The surface this binder covers is a mostly helical face with a greasy middle, ringed by acidic residues and joined by a short loop. It belongs to SdhE, a small bacterial protein that helps attach the cofactor FAD to succinate dehydrogenase. The binder is a nanobody, numbered here straight along its chain. Every structure and every binding effect below comes from computation, not from an experiment, and any of it may be mistaken.

Target, SdhE: MLAEVAKLRWRCRRGMRELDAILTNFLQTSYESLSVDDKVRFEALLELPDPELHAYLLGRYDATDANVEALLNRIRTEFHS

Starting nanobody: QVQLVESGGGLVQAGGSLRLSCAASGSILYRFDVGWYRQAPGKERELVAAIGRNGRIIYADSVKGRFTISRDNAKNTVYLQMNSLKPEDTAVYYCNFFLFGSSGGVLRIDDYWGKGTPVTVSS

Here is the predicted structure of the unmutated complex.
């Protein structure tokens, strides 16, 4: 198992039940299929504070960049499917 | 205002090596994630390598094992070591400093780009 995947999995465990479920689901199902640009965007999202990241993932807040908004929508959709 | 200057590009034979540098004005690198991008004539700009402020590194598949990205916050500089160069690596290389800013329920990208440094790999 690659050490980089373990570090990423650790960063997805934030101690907030719903946020952890959303992030770990996406990591397991879709992260590896992302373009390199979207992988960088995903990792940058993980630097946001938990309340804000949670609000973006619930669709309460918006992103101005089309590629970031598309990534957020994919994460939301994958969790609910 | 952040100014980025790339250097280290040039003409090199296939199989050779180059080391690119991206120096930022001021002592600000520590706050940013950094990407190296490249654009060949007639092609879209593509990400080559990225290094986060937390040290996490991501490479495009086409350069894995050949390119190494690093950052030196004390020198306010990011490097791209390019080994085993191929003609397909010919492009203008750009550095990009970026971070996500969240305010008022809106997520923005704050980013800065250099002017680029050309790299030509002859066969």
């Amino acid at each position: 198992m690659l050490a980089e995947v373990a570090k990423l999995r650790w960063r997805c465990r934030r101690g907030m039940r719903e946020l952890d479920a959303i992030l770990t689901n996406f990591l397991q199902t879709s992260y590896e299929s992302l373009s390199v640009d979207d992988k960088v965007r995903f990792e940058a999202l993980l630097e946001l504070p938990d309340p804000e990241l949670h609000a973006y993932l619930l669709g309460r807040y918006d992103a101005t960049d089309a590629n970031v908004e598309a990534l957020l929508n994919r994460i939301r959709t994958e969790f609910h499917s | 205002q952040v100014q980025l200057v790339e250097s280290g590009g040039g003409l090199v034979q296939a199989g050779g090596s180059l080391r690119l540098s991206c120096a930022a004005s001021g002592s600000i690198l520590y706050r940013f994630d950094v990407g190296w991008y490249r654009q060949a004539p007639g092609k879209e700009r593509e990400l080559v390598a990225a290094i986060g402020r937390n040290g996490r590194i991501i490479y495009a598949d086409s350069v894995k094992g050949r390119f190494t990205i690093s950052r030196d916050n004390a020198k306010n500089t990011v490097y791209l070591q390019m080994n085993s160069l191929k003609p397909e690596d010919t492009a203008v290389y750009y550095c990009n400093f970026f971070l996500f800013g969240s305010s008022g329920g809106v997520l923005r990208i704050d980013d800065y780009w250099g002017k680029g440094t050309p790299v030509t790999v002859s066969s």

How does the starting design sit on this surface? In the model, its third binding loop (CDR3) does much of the work. F98 and F100 pack against the target's helices, around V40, A44 and L45. S102 hydrogen-bonds to the target's Y56, and L107 packs on L48, Y56 and A63 while its backbone bonds to Y56, D62 and T64. From CDR2, I58 packs on K39, V40 and E43, and R56 forms salt bridges with E4 and E43. This design is the first baseline.

## Valine at 107

What if L107, in the middle of the CDR3 contact, is trimmed by the mutation L107V? The variant is expected to be a much weaker binder, so the baseline stays. L107 packs on the target's L48, Y56 and A63, and its backbone bonds to Y56, D62 and T64. With valine, the model finds no placement it can trust. Valine is just as greasy but shorter, so it probably fills this pocket less well.

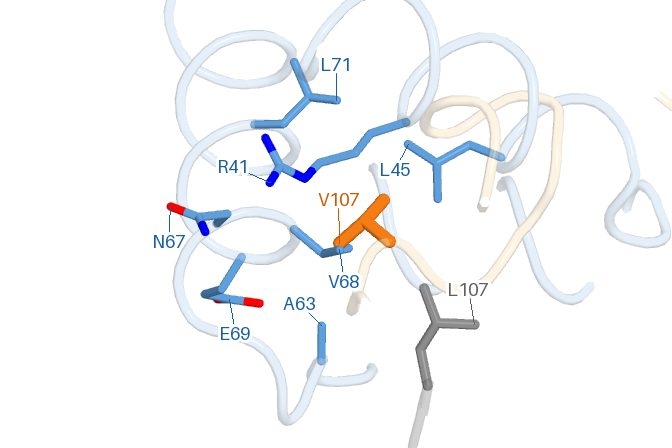
Close-up of L107V laid onto the earlier design's pose, with the old side chain gray, the new one orange and target residues, including L45, A63 and V68, in blue. Only one of the repeated predictions is pictured each time, with dashes for its possible hydrogen bonds; the text goes by what most predictions agree on, which may be fewer bonds.

## Glutamine at 33, tyrosine at 102

Can CDR1 and CDR3 change together, through D33Q and S102Y? Predicted binding is greatly reduced, and the baseline is kept. D33 only comes near the target's A44, whereas S102 hydrogen-bonds to Y56 and packs on it. Neither new residue has a dependable position in the model. Tyrosine is far bulkier than serine and may not fit, but this pair cannot show which mutation does the harm.

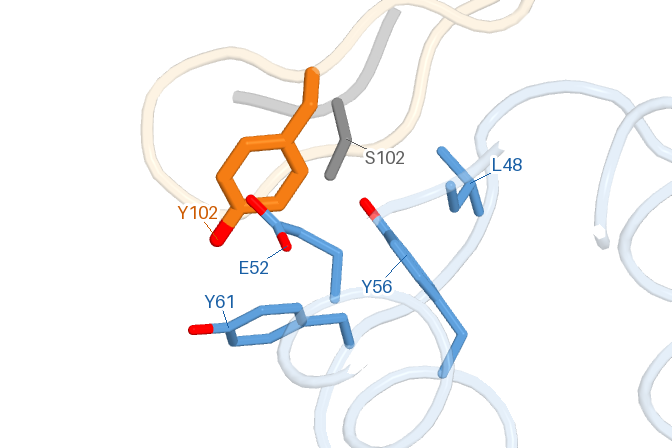
Close-up of S102Y, with the target's L48, E52, Y56 and Y61.

## Tryptophan at 107

Does a much larger side chain suit position 107, as in L107W? This variant is predicted to bind far more weakly, and the baseline does not change. The leucine's packing on L48, Y56 and A63, and its backbone bonds, can no longer be placed with confidence. Tryptophan is greasy too, so size is the likelier problem: the space that leucine fills is probably too small for it.

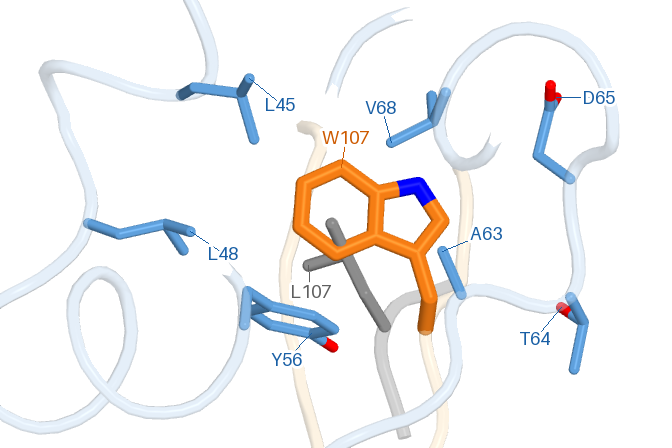
Close-up of L107W, with target residues including L48, Y56, A63 and V68.

## Isoleucine at 98

Must the greasy residue at 98 in CDR3 be aromatic, or will F98I do? The variant is expected to be a much weaker binder, and the baseline stands. F98 packs on the target's V40, in the greasy middle of the site, and with isoleucine the model loses a clear binding position. Isoleucine is still greasy but smaller and not aromatic, so the breadth of the phenylalanine ring may matter here.

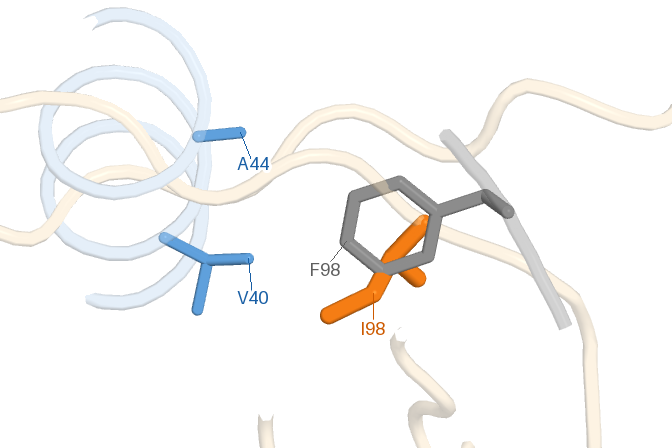
Close-up of F98I laid onto the earlier design's pose, with the target's V40 and A44.

## Glycine at 102

What does the S102 side chain contribute, if S102G removes it? Predicted binding is strongly reduced, so the baseline remains. Serine both hydrogen-bonds to the target's Y56 and packs against it. Glycine has no side chain to do either, and the predicted pose becomes unreliable. The loss of that polar contact is a plausible reason.

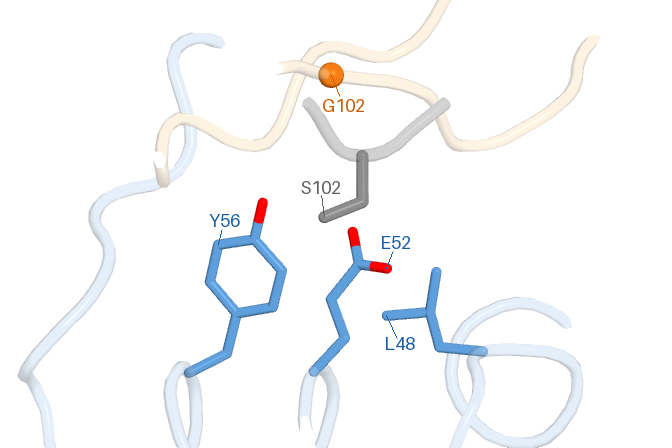
Close-up of S102G, with the target's L48, E52 and Y56.

## Threonine at 106

Does the side chain of V106, next to the key leucine in CDR3, matter to the interface, as V106T asks? Predicted binding is essentially unchanged, and the baseline is kept. V106 meets the target through a hydrogen bond from its backbone to Y56, and T106 makes the same one. Because the contact does not rely on the side chain, a swap to a similarly sized polar residue probably costs little.

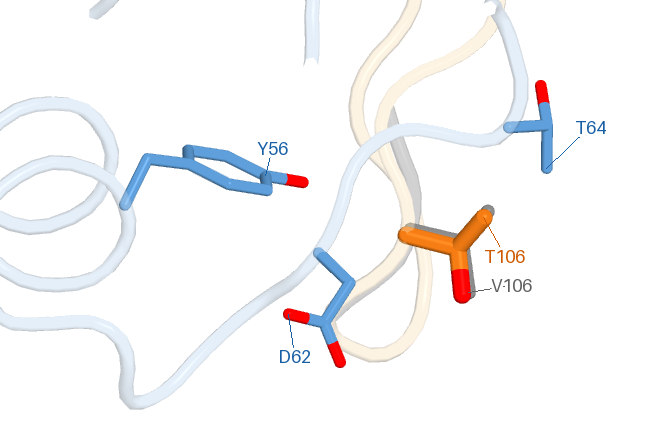
Close-up of V106T, with the target's Y56, D62 and T64.

## Serine at 33, isoleucine at 56

What if two charged residues give way together, D33S in CDR1 and R56I in CDR2? This variant is predicted to bind more tightly, and it becomes the new baseline. R56 gives up its salt bridges with the target's E4 and E43, but also its place close to the like-charged R11; I56 packs on K7, L8 and E43 instead. S33 hydrogen-bonds to E47, and the binder's R53 gains a salt bridge with that same glutamate. N54 loses its own bond to E47. Removing D33's negative charge may make it easier to approach the acidic E47, though the two mutations are not tested apart.

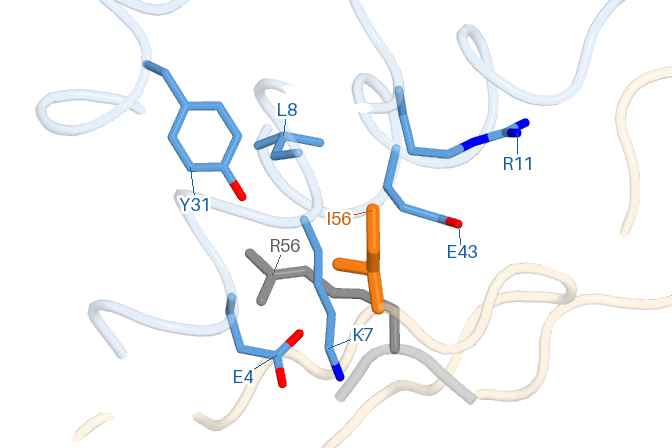
Close-up of R56I, with target residues including E4, K7, R11 and E43.

## Alanine at 102

Can position 102 keep some bulk but lose its polar group, through S102A? The variant is expected to be a weaker binder, and the baseline stays as it is. S102 bonds to Y56 and packs on it, while A102 only skirts E52 and Y56. Elsewhere, F100 no longer packs on R41, and G105 loses its backbone bond with D62. Alanine cannot hydrogen-bond through its side chain, which probably explains part of the drop.

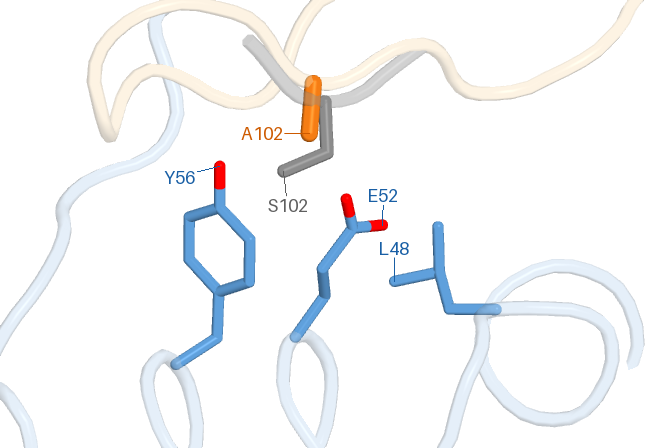
Close-up of S102A, with the target's L48, E52 and Y56.

## Leucine at 58

Are isoleucine and leucine interchangeable at position 58 in CDR2, as I58L tests? Predicted binding is reduced, so the baseline holds. The new leucine still packs on the target's K39 and V40, and adds E43. Yet S33 loses its hydrogen bond to E47, and R53 loses its side-chain bond to the backbone of E47. The two side chains are equally greasy but differently shaped, and that difference may disturb these polar neighbors.

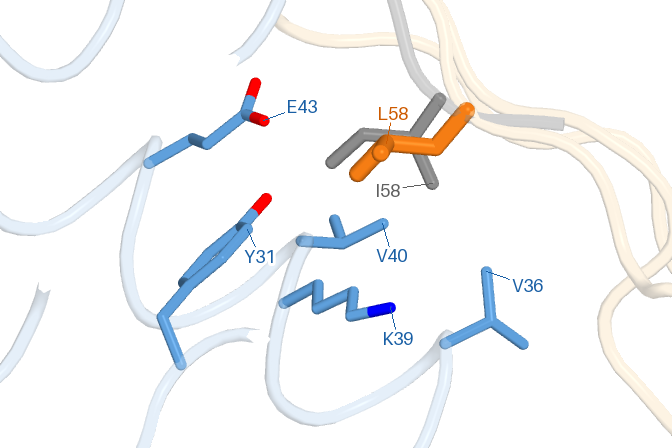
Close-up of I58L, with target residues including K39, V40 and E43.

## Isoleucine at 101

Can a residue that does not touch the target still matter, as in G101I? Predicted binding is improved, and this variant becomes the baseline. Neither G101 nor I101, both in CDR3, has a lasting contact with the target, so the contacts do not explain the gain. Isoleucine is less flexible than glycine and might steady the loop, but that is only a guess.

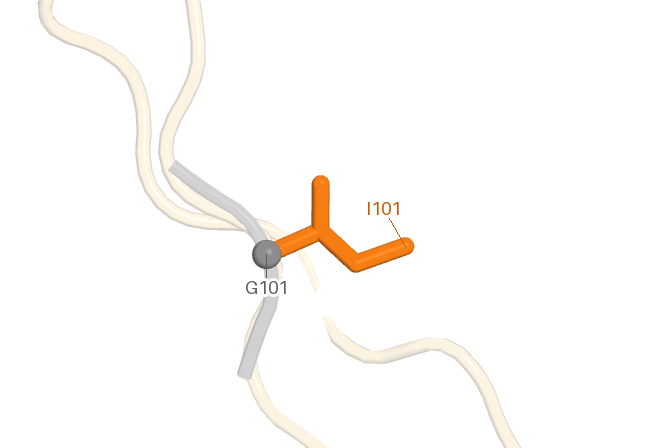
Close-up of G101I, with no target residue close enough to be drawn.

## Asparagine at 102

Will a larger polar residue serve at position 102, through S102N? Predicted binding stays about the same, and the baseline is retained. In this baseline S102 bonds to both E52 and Y56. N102 keeps the bond to Y56, loses the one to E52, and packs on E52, Y56 and Y61. Asparagine is polar like serine, which probably lets it stand in.

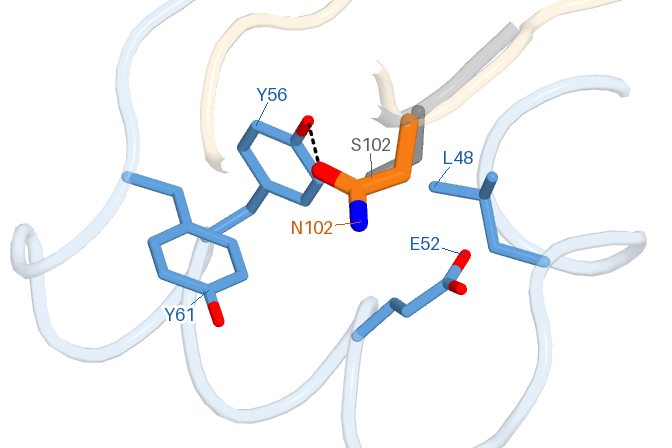
Close-up of S102N, with the target's L48, E52, Y56 and Y61.

## Leucine at 52

What if G52, a CDR2 residue with no steady contact, gains a greasy side chain by G52L? The variant is expected to be a stronger binder and is the new baseline. L52 packs on the target's E43 and A44, and the binder's L47 regains packing on V40. Some lighter contacts go: R53 on E47, N54 on R11 and I56 on K7. The new greasy contact beside A44 likely outweighs them.

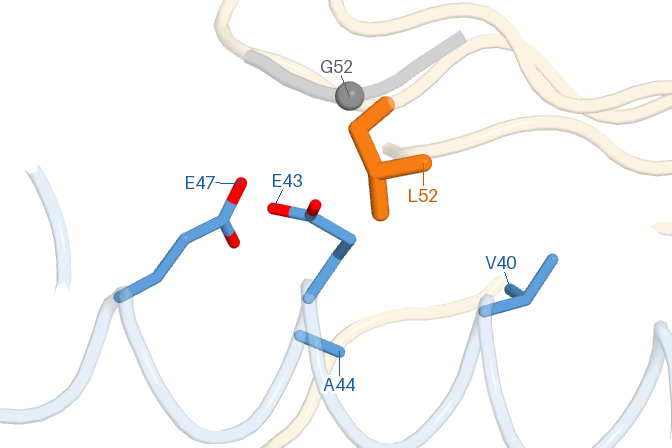
Close-up of G52L, with the target's V40, E43, A44 and E47.

## Threonine at 106, lysine at 107

Can position 107 carry a charge, when V106T and L107K are made together? Predicted binding falls sharply, and the baseline is unchanged. The model has no trustworthy position for either residue. V106T alone makes no real difference in an earlier background, so suspicion falls on lysine, whose charge is a poor match for the greasy contact with L48 and A63.

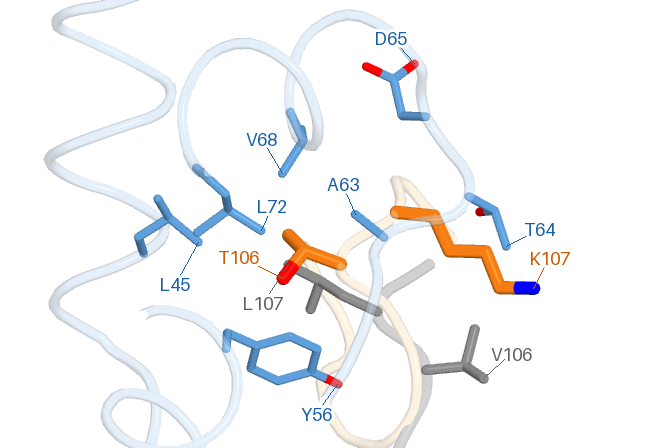
Close-up of L107K and V106T laid onto the earlier design's pose, with target residues including L45, Y56, A63 and V68.

## Alanine at 103

Does the hydroxyl group of S103 in CDR3 count for anything, as S103A asks? Predicted binding is level with the baseline, which stays in place. Serine and alanine alike come only marginally near the target's Y56. With no hydrogen bond there to lose, little change is to be expected.

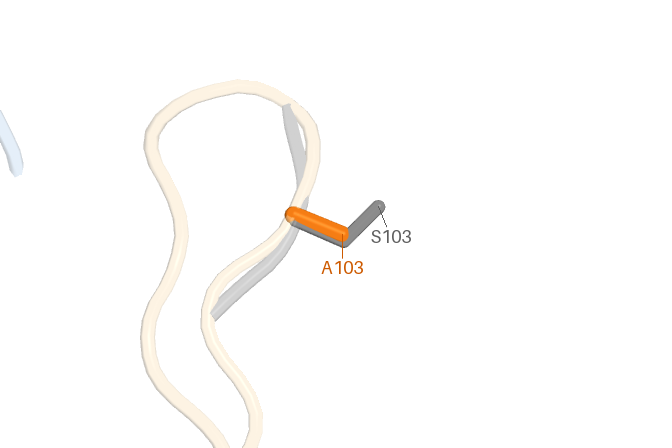
Close-up of S103A, with no target residue close enough to be drawn.

## Alanine at 102, isoleucine at 107

Can leucine's close relative replace it, when L107I is paired with S102A? The variant is predicted to bind much more weakly, so the baseline is kept. A102 loses the hydrogen bonds to E52 and Y56, and G105 loses its backbone bond with D62. I107, however, keeps every contact that L107 makes. The missing polar bonds may account for some of the fall, but the contacts do not explain its size, and the pair does not reveal how much isoleucine adds.

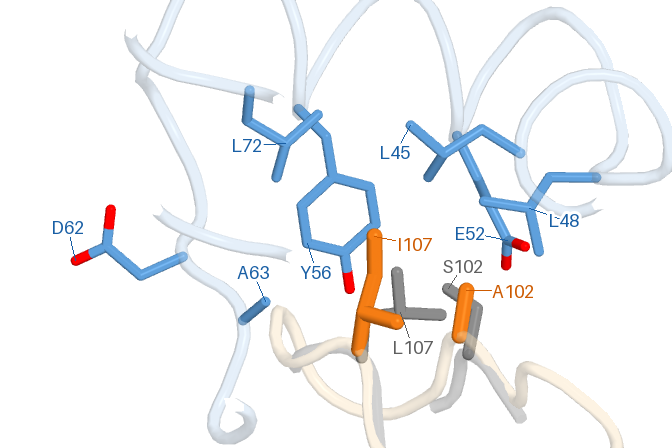
Close-up of L107I and S102A, with target residues including L48, E52, Y56 and A63.

## Lysine at 105

Does G105 in CDR3 have to be glycine, or is G105K acceptable? Predicted binding is about equal, and the baseline does not move. G105 shares a backbone-to-backbone hydrogen bond with the target's D62. K105 gives that up and packs on Y61, while I109 gains packing on V68. The new packing may roughly offset the lost bond.

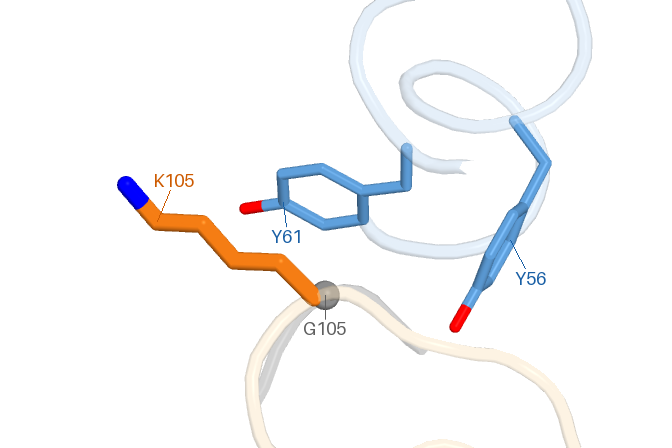
Close-up of G105K, with the target's Y56 and Y61.

## Leucine at 50 and 109

What if A50 in CDR2 and I109 in CDR3 both become leucine, A50L and I109L? This variant is expected to be a much weaker binder, and the baseline stands. Both positions keep their own contacts, A50's with V40 and I109's with D65. The losses lie nearby: L47 no longer packs on D37 or V40, and I56 no longer packs on E43. Leucine is larger than alanine and may crowd these neighbors, but the two mutations are not separated.

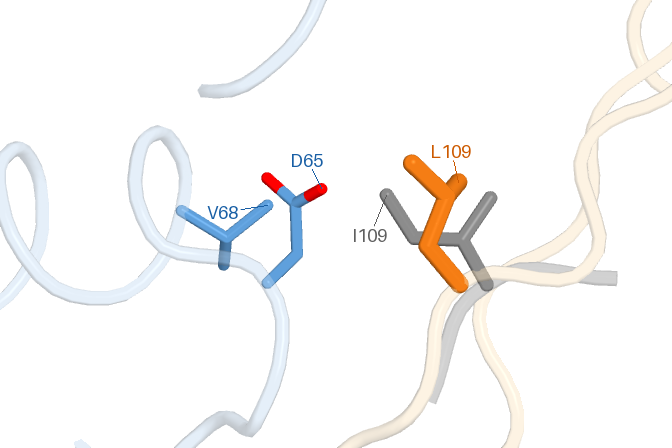
Close-up of I109L, with the target's D65 and V68.

## Where the design ends up

Which design leads after all this? It is the baseline carrying D33S, R56I, G101I and G52L, and it is predicted to bind far more tightly than the starting nanobody.

Final design: QVQLVESGGGLVQAGGSLRLSCAASGSILYRFSVGWYRQAPGKERELVAAILRNGIIIYADSVKGRFTISRDNAKNTVYLQMNSLKPEDTAVYYCNFFLFISSGGVLRIDDYWGKGTPVTVSS

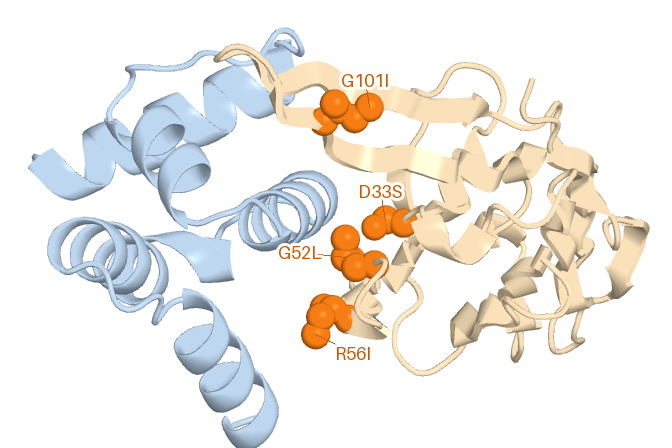
The whole final complex, with the target pale blue, the binder pale orange and the side chains that differ from the start shown as orange spheres.

## What this target wants from a binder

Which positions carry the interface? The predictions point most clearly to L107. Valine and tryptophan each fail there alone, and lysine and isoleucine fail in pairs, so leucine is the residue to keep against L48, Y56 and A63. F98 is best left as phenylalanine over V40, since isoleucine is predicted to be much worse.

What belongs beside Y56? A small polar side chain at 102: serine and asparagine perform alike, while alanine and glycine lose out. Tyrosine also fails, though only alongside D33Q.

What suits the helix around V40, E43 and A44? Greasy side chains from CDR2: leucine at 52, and isoleucine rather than leucine at 58. Serine at 33 with isoleucine at 56 is favored as a pair, in a model where R53 meets the acidic E47. Leucine at both 50 and 109 is best avoided, with the blame unassigned.

Where is there freedom? Threonine at 106, alanine at 103 and lysine at 105 each leave predicted binding about level. Isoleucine at 101 is favored for reasons the contacts do not show, a reminder that a residue can matter without touching the target.